A phenylalanine on one of the target's helices sat at the heart of this site, with loops on either side and several nanobody side chains gathered around its ring. The target was a helix-turn-helix transcriptional regulator from Sporosarcina, possibly just one domain of it. All structures and outcomes here were computed, not measured.

Target: MISENGVPFYLIQTLHSLRLKYGMNSIDLAERIGVSLTTYEEWEKDSSAISFNHMLKLEEVFQMPSKYIYFGKDITLSNPERTNRK

Starting nanobody: EVQLVESGGGLVQPGGSLRLSCAASDYTISDDDIGWYRQAPGKGREFVAAITSGGSTEYADSVKGRFTISRDNSKNTVYLQMNSLRAEDTAVYYCAARRLDYYGPVYWGQGTQVTVSS

Numbering runs sequentially along each chain, with no antibody scheme, and every swap was made in the binder. At the start, binder Asp33, Tyr37, Phe47, Ala50 and Arg98 surrounded that ring, target Phe52. The binder's third variable loop, CDR3, also reached target Phe71 and the N-terminal stretch around Glu4.

## Trial 1: positions 53, 100 and 105

The first swaps were serine 53 to arginine in CDR2, plus leucine 100 to arginine and proline 105 to leucine in CDR3. Ser53 had no steady contact, Leu100 rested on target Ser48, and Pro105 grazed target Ser3 and Asn5.

Predicted recognition of the target improved, and all three were kept. Leu105 packed against target Ser3, Asn5 and Ile12, while the arginines made little or no contact. Leucine's longer hydrophobic reach may explain the gain, though it was not tested alone.

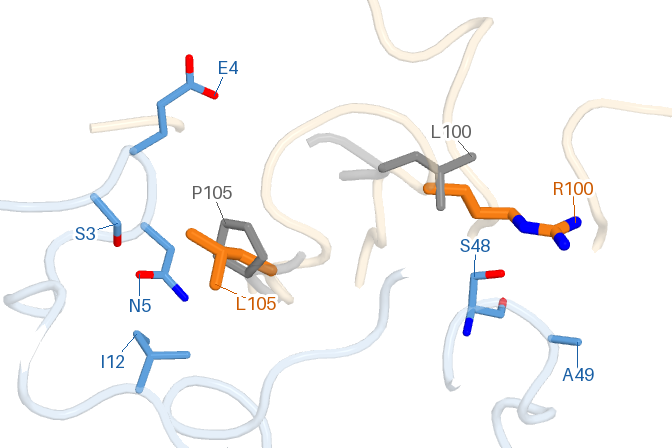
Proline 105 to leucine and leucine 100 to arginine near target Asn5, Ile12 and Ser48, with old side chains gray, new ones orange and target residues blue. Here and below, any dashes link polar atoms that lie close in one sampled model; the text goes by what most predictions agree on, which may be fewer bonds.

## Trial 2: position 103

Next came tyrosine 103 to serine, removing a ring that lay against target Phe9.

The modelled hold grew stronger, and the swap was carried forward. Ser103 only brushed target Glu4 and Tyr70, so the contacts do not explain the gain.

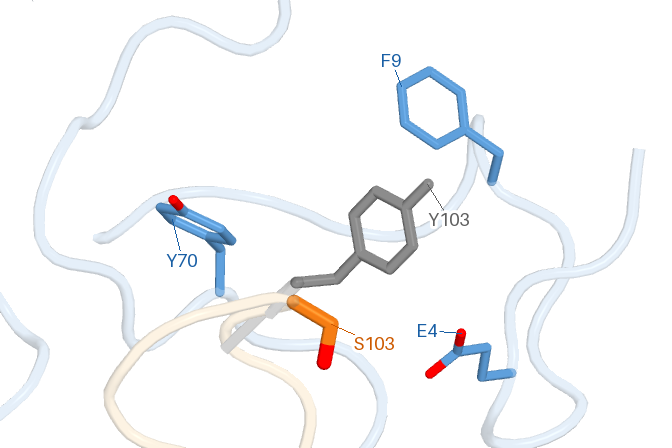
Tyrosine 103 to serine, with target Glu4, Phe9 and Tyr70.

## Trial 3: positions 35, 104 and 105

This trial combined glycine 35 to leucine, glycine 104 to phenylalanine and leucine 105 to glutamine. Gly35, in CDR1, skimmed target Phe52, Gly104 shared a backbone hydrogen bond with target Phe71, and Leu105 contacted target Asn5 and Ile12.

With these present, the predicted hold loosened sharply, and no reliable pose emerged. Added bulk at either glycine could have crowded the interface.

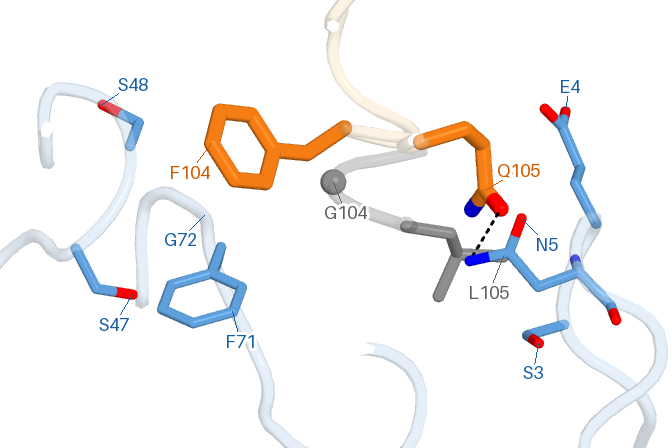
Glycine 104 to phenylalanine and leucine 105 to glutamine, with target Asn5 and Phe71.

## Trial 4: positions 98, 101 and 102

The swaps were arginine 98 to glutamate, aspartate 101 to glutamate and tyrosine 102 to glutamine. Arg98 hydrogen-bonded to the backbone of target Ser48 and Ile50 and lay against Phe52, Met55 and Phe71. Asp101 had no steady partner, and Tyr102 grazed target Glu4.

Predicted recognition was far poorer than in the best design so far, with no dependable pose. Glutamate cannot donate arginine's hydrogen bonds, making position 98 the likeliest cause.

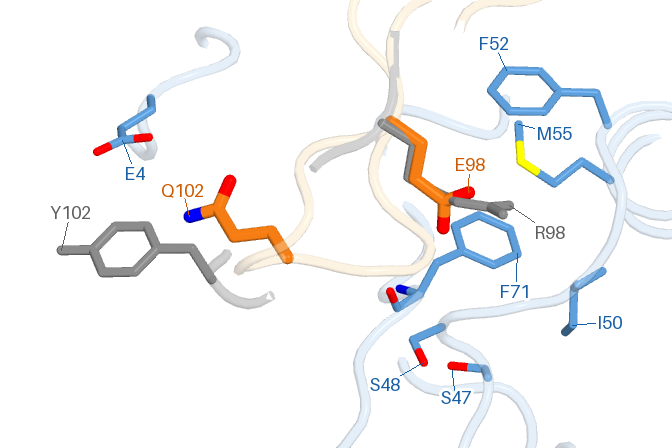
Arginine 98 to glutamate and tyrosine 102 to glutamine, with target Glu4, Ser48 and Ile50.

## Trial 5: positions 50 and 104

Alanine 50 to glutamine changed a contact with target Phe52, and glycine 104 to alanine changed the backbone partner of target Phe71.

The computed hold was about the same, and neither was adopted. Gln50 added contact with target Ser51 and a hydrogen bond to the Phe52 backbone. Ala104 leaned on Phe71 without the backbone bond, and binder Trp108 lost its bond to target Ser66. Gains and losses may have cancelled.

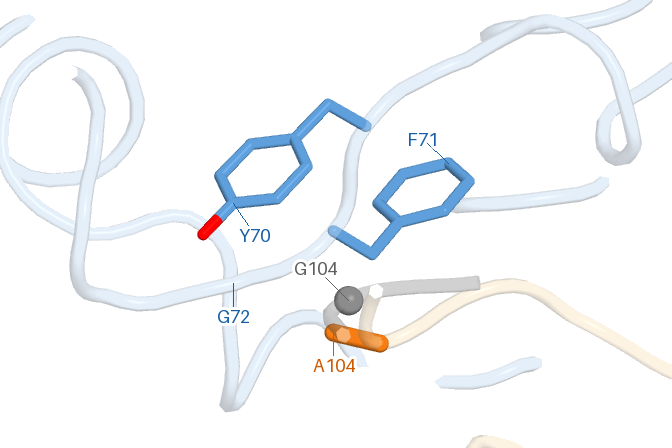
Glycine 104 to alanine, with target Tyr70, Phe71 and Gly72.

## Trial 6: positions 102 and 106

Here tyrosine 102 to tryptophan joined valine 106 to tyrosine. Tyr102 skimmed target Glu4, while Val106 nestled against target Met55, Ser66 and Phe71, its backbone bonded to Asn5.

With both present, the expected hold loosened. Trp102 packed on Glu4 and Tyr106 additionally reached target Phe52, but binder Arg98 lost contact with Met55. The larger ring at 106 may have competed for its space.

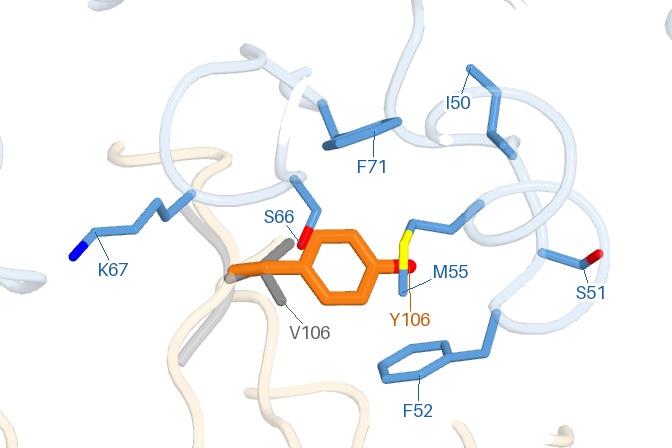
Valine 106 to tyrosine, with target Phe52, Met55, Ser66 and Phe71.

## Trial 7: positions 101 and 105

Aspartate 101 to arginine altered a residue without steady contacts, and leucine 105 to isoleucine altered one resting on target Asn5 and Ile12.

Modelled recognition was much poorer, and the pose shifted. Ile105 moved to target Phe52, Met55 and Ser66, Arg101 grazed Phe71, and binder Gly104 and Val106 lost their backbone bonds. Either the reversed charge or isoleucine's branching near the backbone might have displaced the loop.

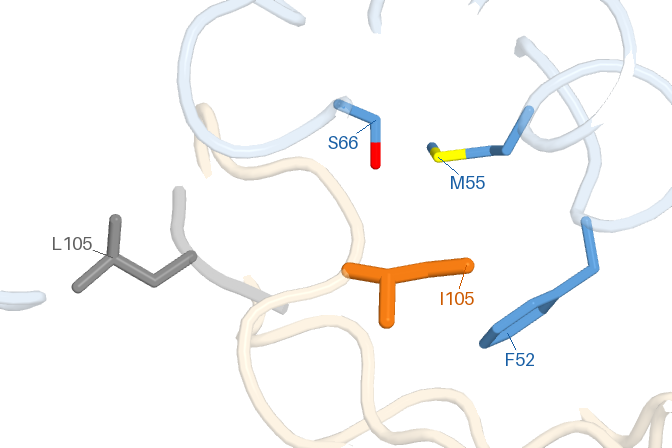
Leucine 105 to isoleucine, with target Phe52, Met55 and Ser66.

## Trial 8: position 35

The lone swap was glycine 35 to tryptophan, where the binder just brushed target Phe52.

The predicted hold was far weaker, with no trustworthy pose. Glycine probably leaves room for the target's ring, room that tryptophan would fill.

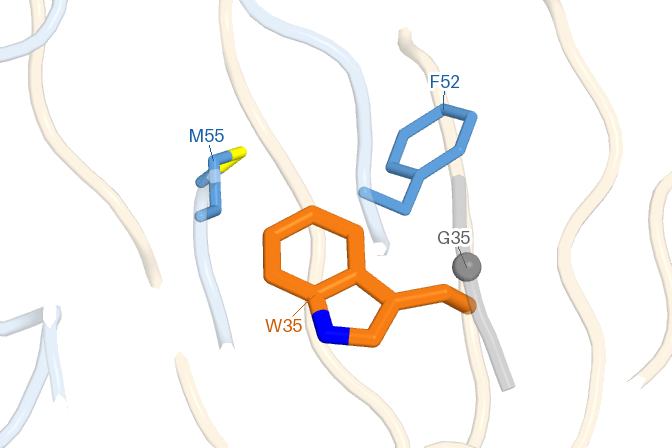
Glycine 35 to tryptophan, with target Phe52 and Met55.

## Trial 9: positions 98 and 106

Arginine 98 to tyrosine and valine 106 to asparagine changed two residues that both touched target Met55 and Phe71.

With this pair, the computed hold loosened greatly and the pose was uncertain. Tyrosine probably could not reproduce arginine's bonds to the target backbone, and polar asparagine may suit this hydrophobic patch poorly.

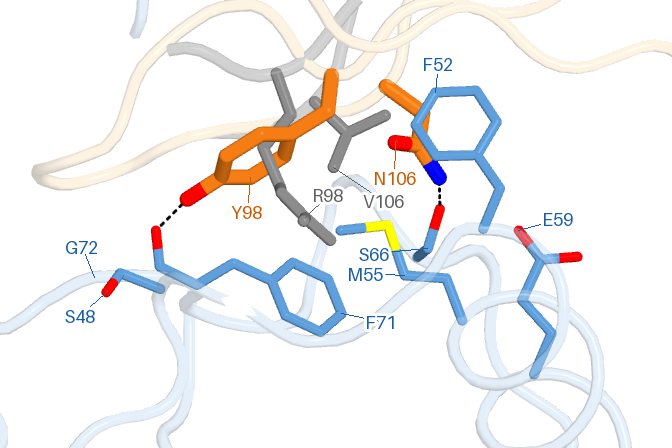
Arginine 98 to tyrosine and valine 106 to asparagine, with target Ser48, Met55 and Phe71.

## Trial 10: positions 35 and 101

Glycine 35 to arginine came with aspartate 101 to alanine. The glycine bordered target Phe52, and the aspartate had no lasting contact.

Predicted recognition fell steeply, leaving no reliable pose. Crowding at 35 would fit trial 8, though losing the aspartate may also have mattered.

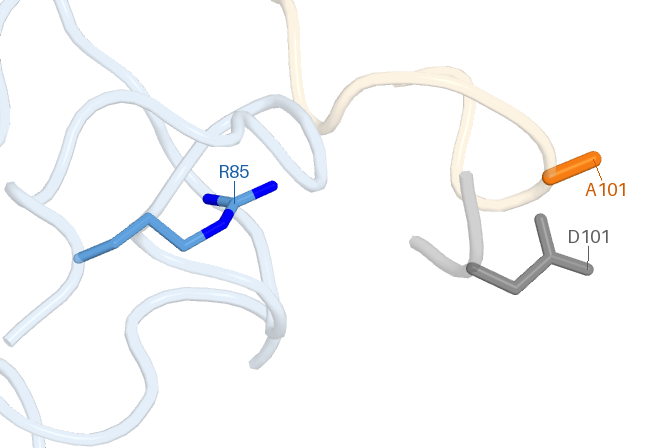
Aspartate 101 to alanine, with target Arg85.

## Trial 11: positions 35 and 98

This trial paired glycine 35 to asparagine with arginine 98 to tyrosine. Both original residues flanked target Phe52, the arginine more closely.

The modelled hold was much weaker, without a settled pose. Either swap could have disrupted the ring's surroundings.

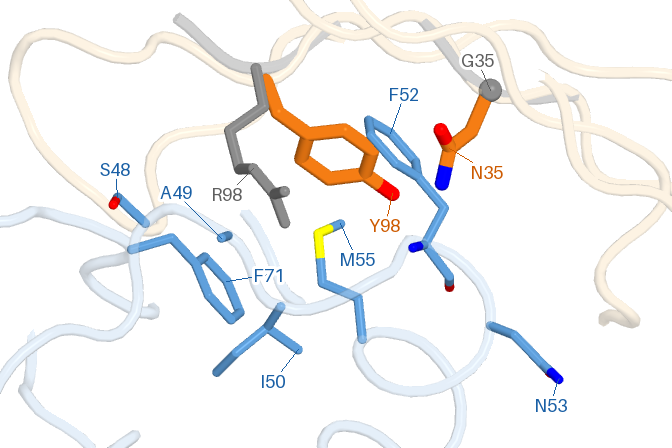
Arginine 98 to tyrosine and glycine 35 to asparagine, with target Ile50 and Phe52.

## Trial 12: positions 102, 103 and 107

The swaps were tyrosine 102 to tryptophan, serine 103 to tyrosine and tyrosine 107 to glycine. Tyr102 and Ser103 lightly touched target Glu4, while Tyr107 hydrogen-bonded to it and packed against Glu4 and Asn5.

With these present, the expected hold loosened severely and the pose moved. Trp102 met target Phe9, Ile12 and Tyr70 and took over Gly104's backbone bond to Phe71. Tyr103 lay along target Ser3 to Asn5, and Gly107 made no steady contact. The new rings may have pulled CDR3 out of register.

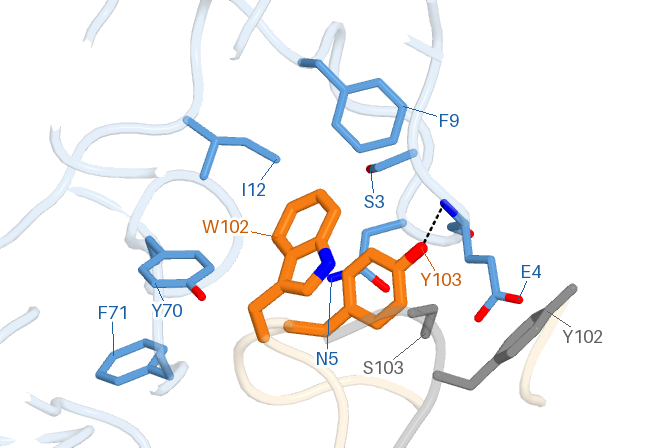
Tyrosine 102 to tryptophan and serine 103 to tyrosine, with target Glu4, Phe9 and Tyr70.

## Trial 13: positions 34, 58 and 104

Isoleucine 34 to phenylalanine and glutamate 58 to aspartate accompanied glycine 104 to aspartate. Ile34 grazed target Phe52, Glu58 grazed target Ser51 and Asn53, and Gly104 bonded to the target Phe71 backbone.

Predicted recognition was poorer. Phe34 remained marginal, Asp58 hydrogen-bonded to Asn53, and Asp104 kept the backbone bond while packing on target Tyr70 to Gly72. Binder Arg98 lost target Met55, but the cause of the decline was unclear.

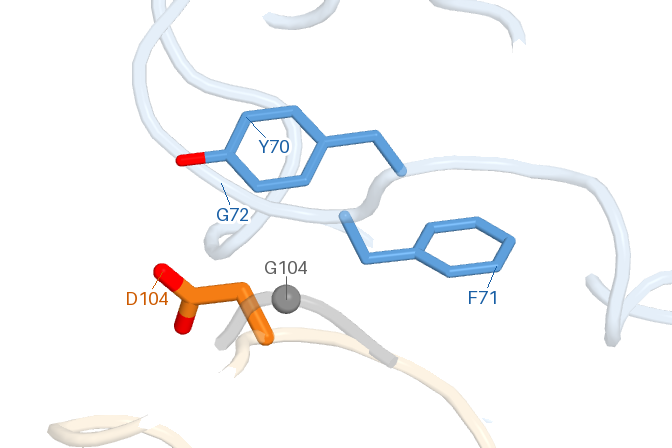
Glycine 104 to aspartate, with target Tyr70, Phe71 and Gly72.

## Trial 14: positions 100 and 104

Arginine 100 to glutamine changed a light contact with target Ser48 and Ala49, and glycine 104 to proline changed target Phe71's backbone partner.

The computed hold was weaker. Gln100 still brushed Ser48, and Pro104 retained the bond while touching target Tyr70 to Gly72. The contacts offer no explanation, though proline may have stiffened the loop unhelpfully.

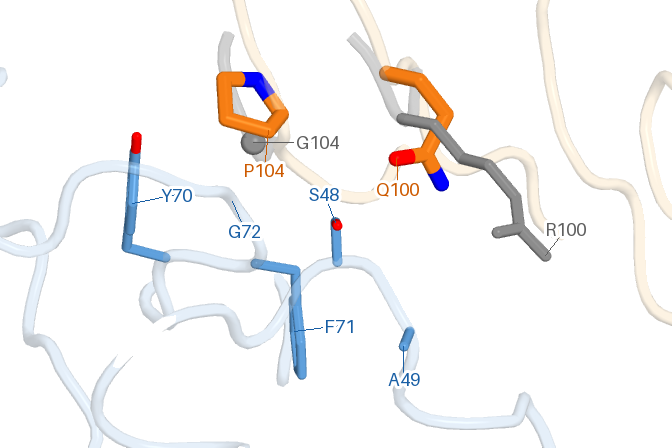
Glycine 104 to proline and arginine 100 to glutamine, with target Ser48 and Phe71.

## Trial 15: positions 98, 103 and 104

This trial combined arginine 98 to lysine, serine 103 to alanine and glycine 104 to phenylalanine. Arg98 and Gly104 both engaged target Phe71, and Ser103 skimmed target Glu4 and Tyr70.

With all three, the predicted hold loosened. Lys98 preserved the bonds to target Ser48 and Ile50, Ala103 rested on Tyr70, and Phe104 met target Ser3. Neither 98 nor 104 still engaged Phe71, a plausible reason for the decline.

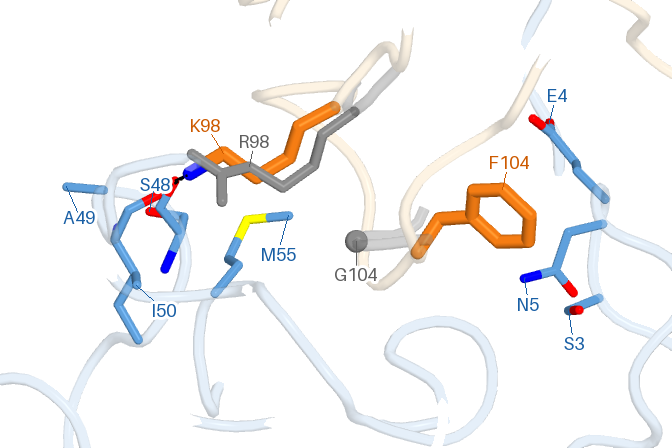
Arginine 98 to lysine and glycine 104 to phenylalanine, with target Ser3, Ser48 and Ile50.

## Trial 16: positions 33, 35 and 105

The swaps were aspartate 33 to leucine, glycine 35 to tryptophan and leucine 105 to serine. Asp33 and Gly35 bordered target Phe52, and Leu105 contacted target Asn5 and Ile12.

Modelled recognition was far poorer, with no credible pose. Trp35 alone had done the same, so little can be inferred about its companions.

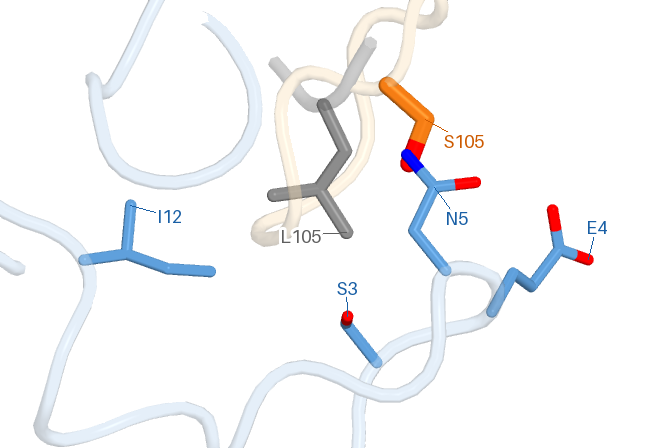
Leucine 105 to serine, with target Asn5 and Ile12.

## Trial 17: positions 35, 100 and 106

Glycine 35 to proline joined arginine 100 to serine and valine 106 to alanine. Gly35 grazed target Phe52, Arg100 grazed target Ser48 and Ala49, and Val106 sat against target Met55, Ser66 and Phe71.

The predicted hold was weaker, in a shifted pose. Pro35 packed on Phe52, Ser100 brushed target Ser3 and Asn5, and Ala106 met Asn5 and Lys67. Binder Arg98 lost Phe52 and its bonds to target Ser48 and Ile50, which probably contributed.

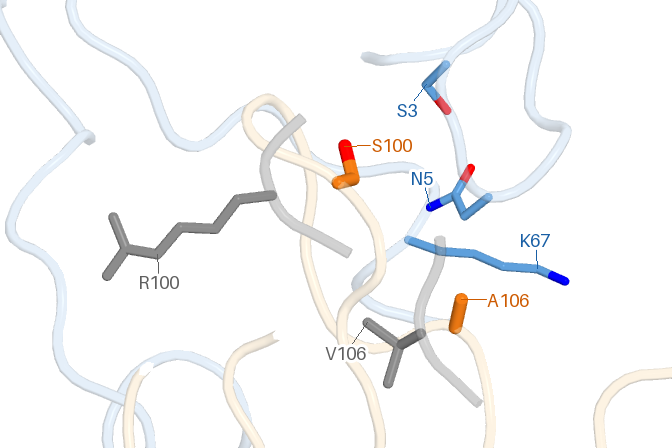
Valine 106 to alanine and arginine 100 to serine, with target Ser3, Asn5 and Lys67.

## Trial 18: positions 99 and 107

Arginine 99 to serine came with tyrosine 107 to valine. Arg99 had no steady contact in the best design so far, while Tyr107 bonded to target Glu4 and lay against Glu4 and Asn5.

With both present, the expected hold tightened, and they were kept. Ser99 brushed target Phe71 and Arg85, and Val107 retained Asn5. Binder Val2 now reached Glu4, while binder Tyr27 packed on Arg85 and Asp32 formed a salt bridge with it. Removing bulk and positive charge may have let that target arginine approach.

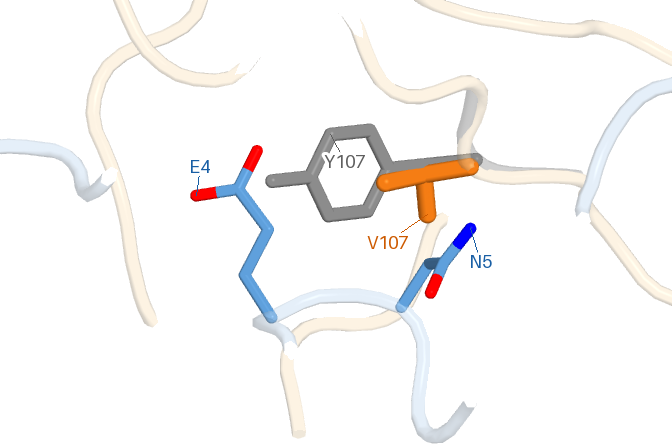
Tyrosine 107 to valine, with target Glu4 and Asn5.

## Trial 19: positions 98, 104 and 106

The swaps were arginine 98 to phenylalanine, glycine 104 to leucine and valine 106 to isoleucine. All three original residues engaged target Phe71.

Predicted recognition was much poorer, and no reliable pose was found. Phenylalanine cannot supply arginine's hydrogen bonds, and the other swaps may have added crowding.

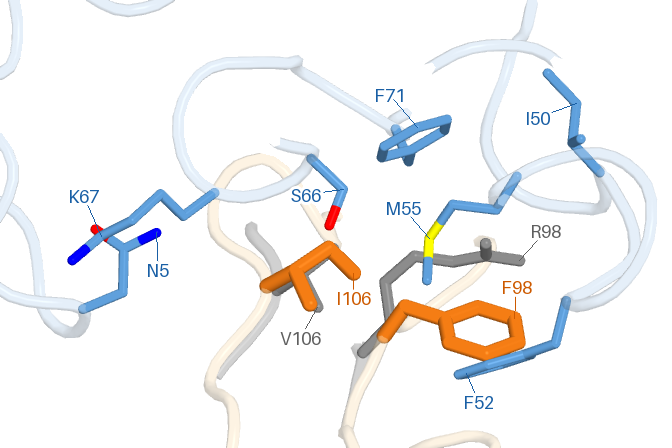
Arginine 98 to phenylalanine and valine 106 to isoleucine, with target Ile50, Met55 and Phe71.

## What this target wants

The best design overall came from trial 18 and carried Arg53, Ser99, Arg100, Ser103, Leu105 and Val107. It was predicted to bind far better than the start, with a confidently modelled interface.

Final nanobody: EVQLVESGGGLVQPGGSLRLSCAASDYTISDDDIGWYRQAPGKGREFVAAITRGGSTEYADSVKGRFTISRDNSKNTVYLQMNSLRAEDTAVYYCAARSRDYSGLVVWGQGTQVTVSS

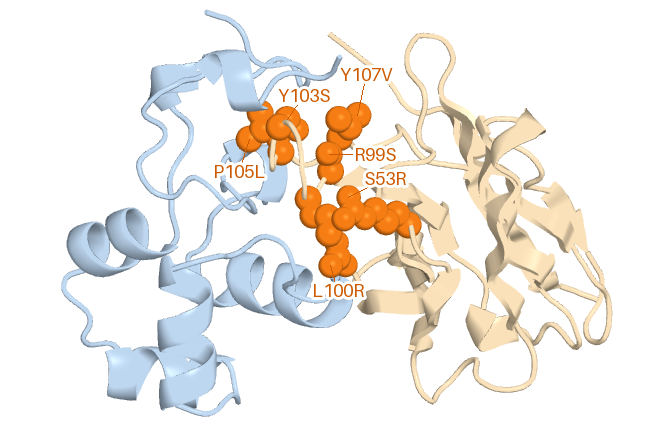
The final complex, with the target pale blue, the binder pale orange and side chains that differ from the start as orange spheres.

The predictions favor an uncrowded seat for target Phe52, lined by binder Asp33, Tyr37, Phe47 and Ala50 with glycine at 35. Beside it, binder Arg45 forms a salt bridge with target Glu59. They also favor arginine at 98, which both bonds to the target backbone and packs against hydrophobic side chains. Every variant replacing it fared worse, though none changed it alone.

Elsewhere in CDR3, the models favor a small residue at 104 beside target Phe71, leucine at 105 against Ile12, and valine at 106 against Met55 and Phe71. Smaller side chains suit 103 and, as a pair, 99 and 107, with binder Tyr27 and Asp32 meeting target Arg85. The things to avoid are bulk at 35 or 104, an acid or aromatic ring at 98, and extra contacts that come at the cost of the loop's register.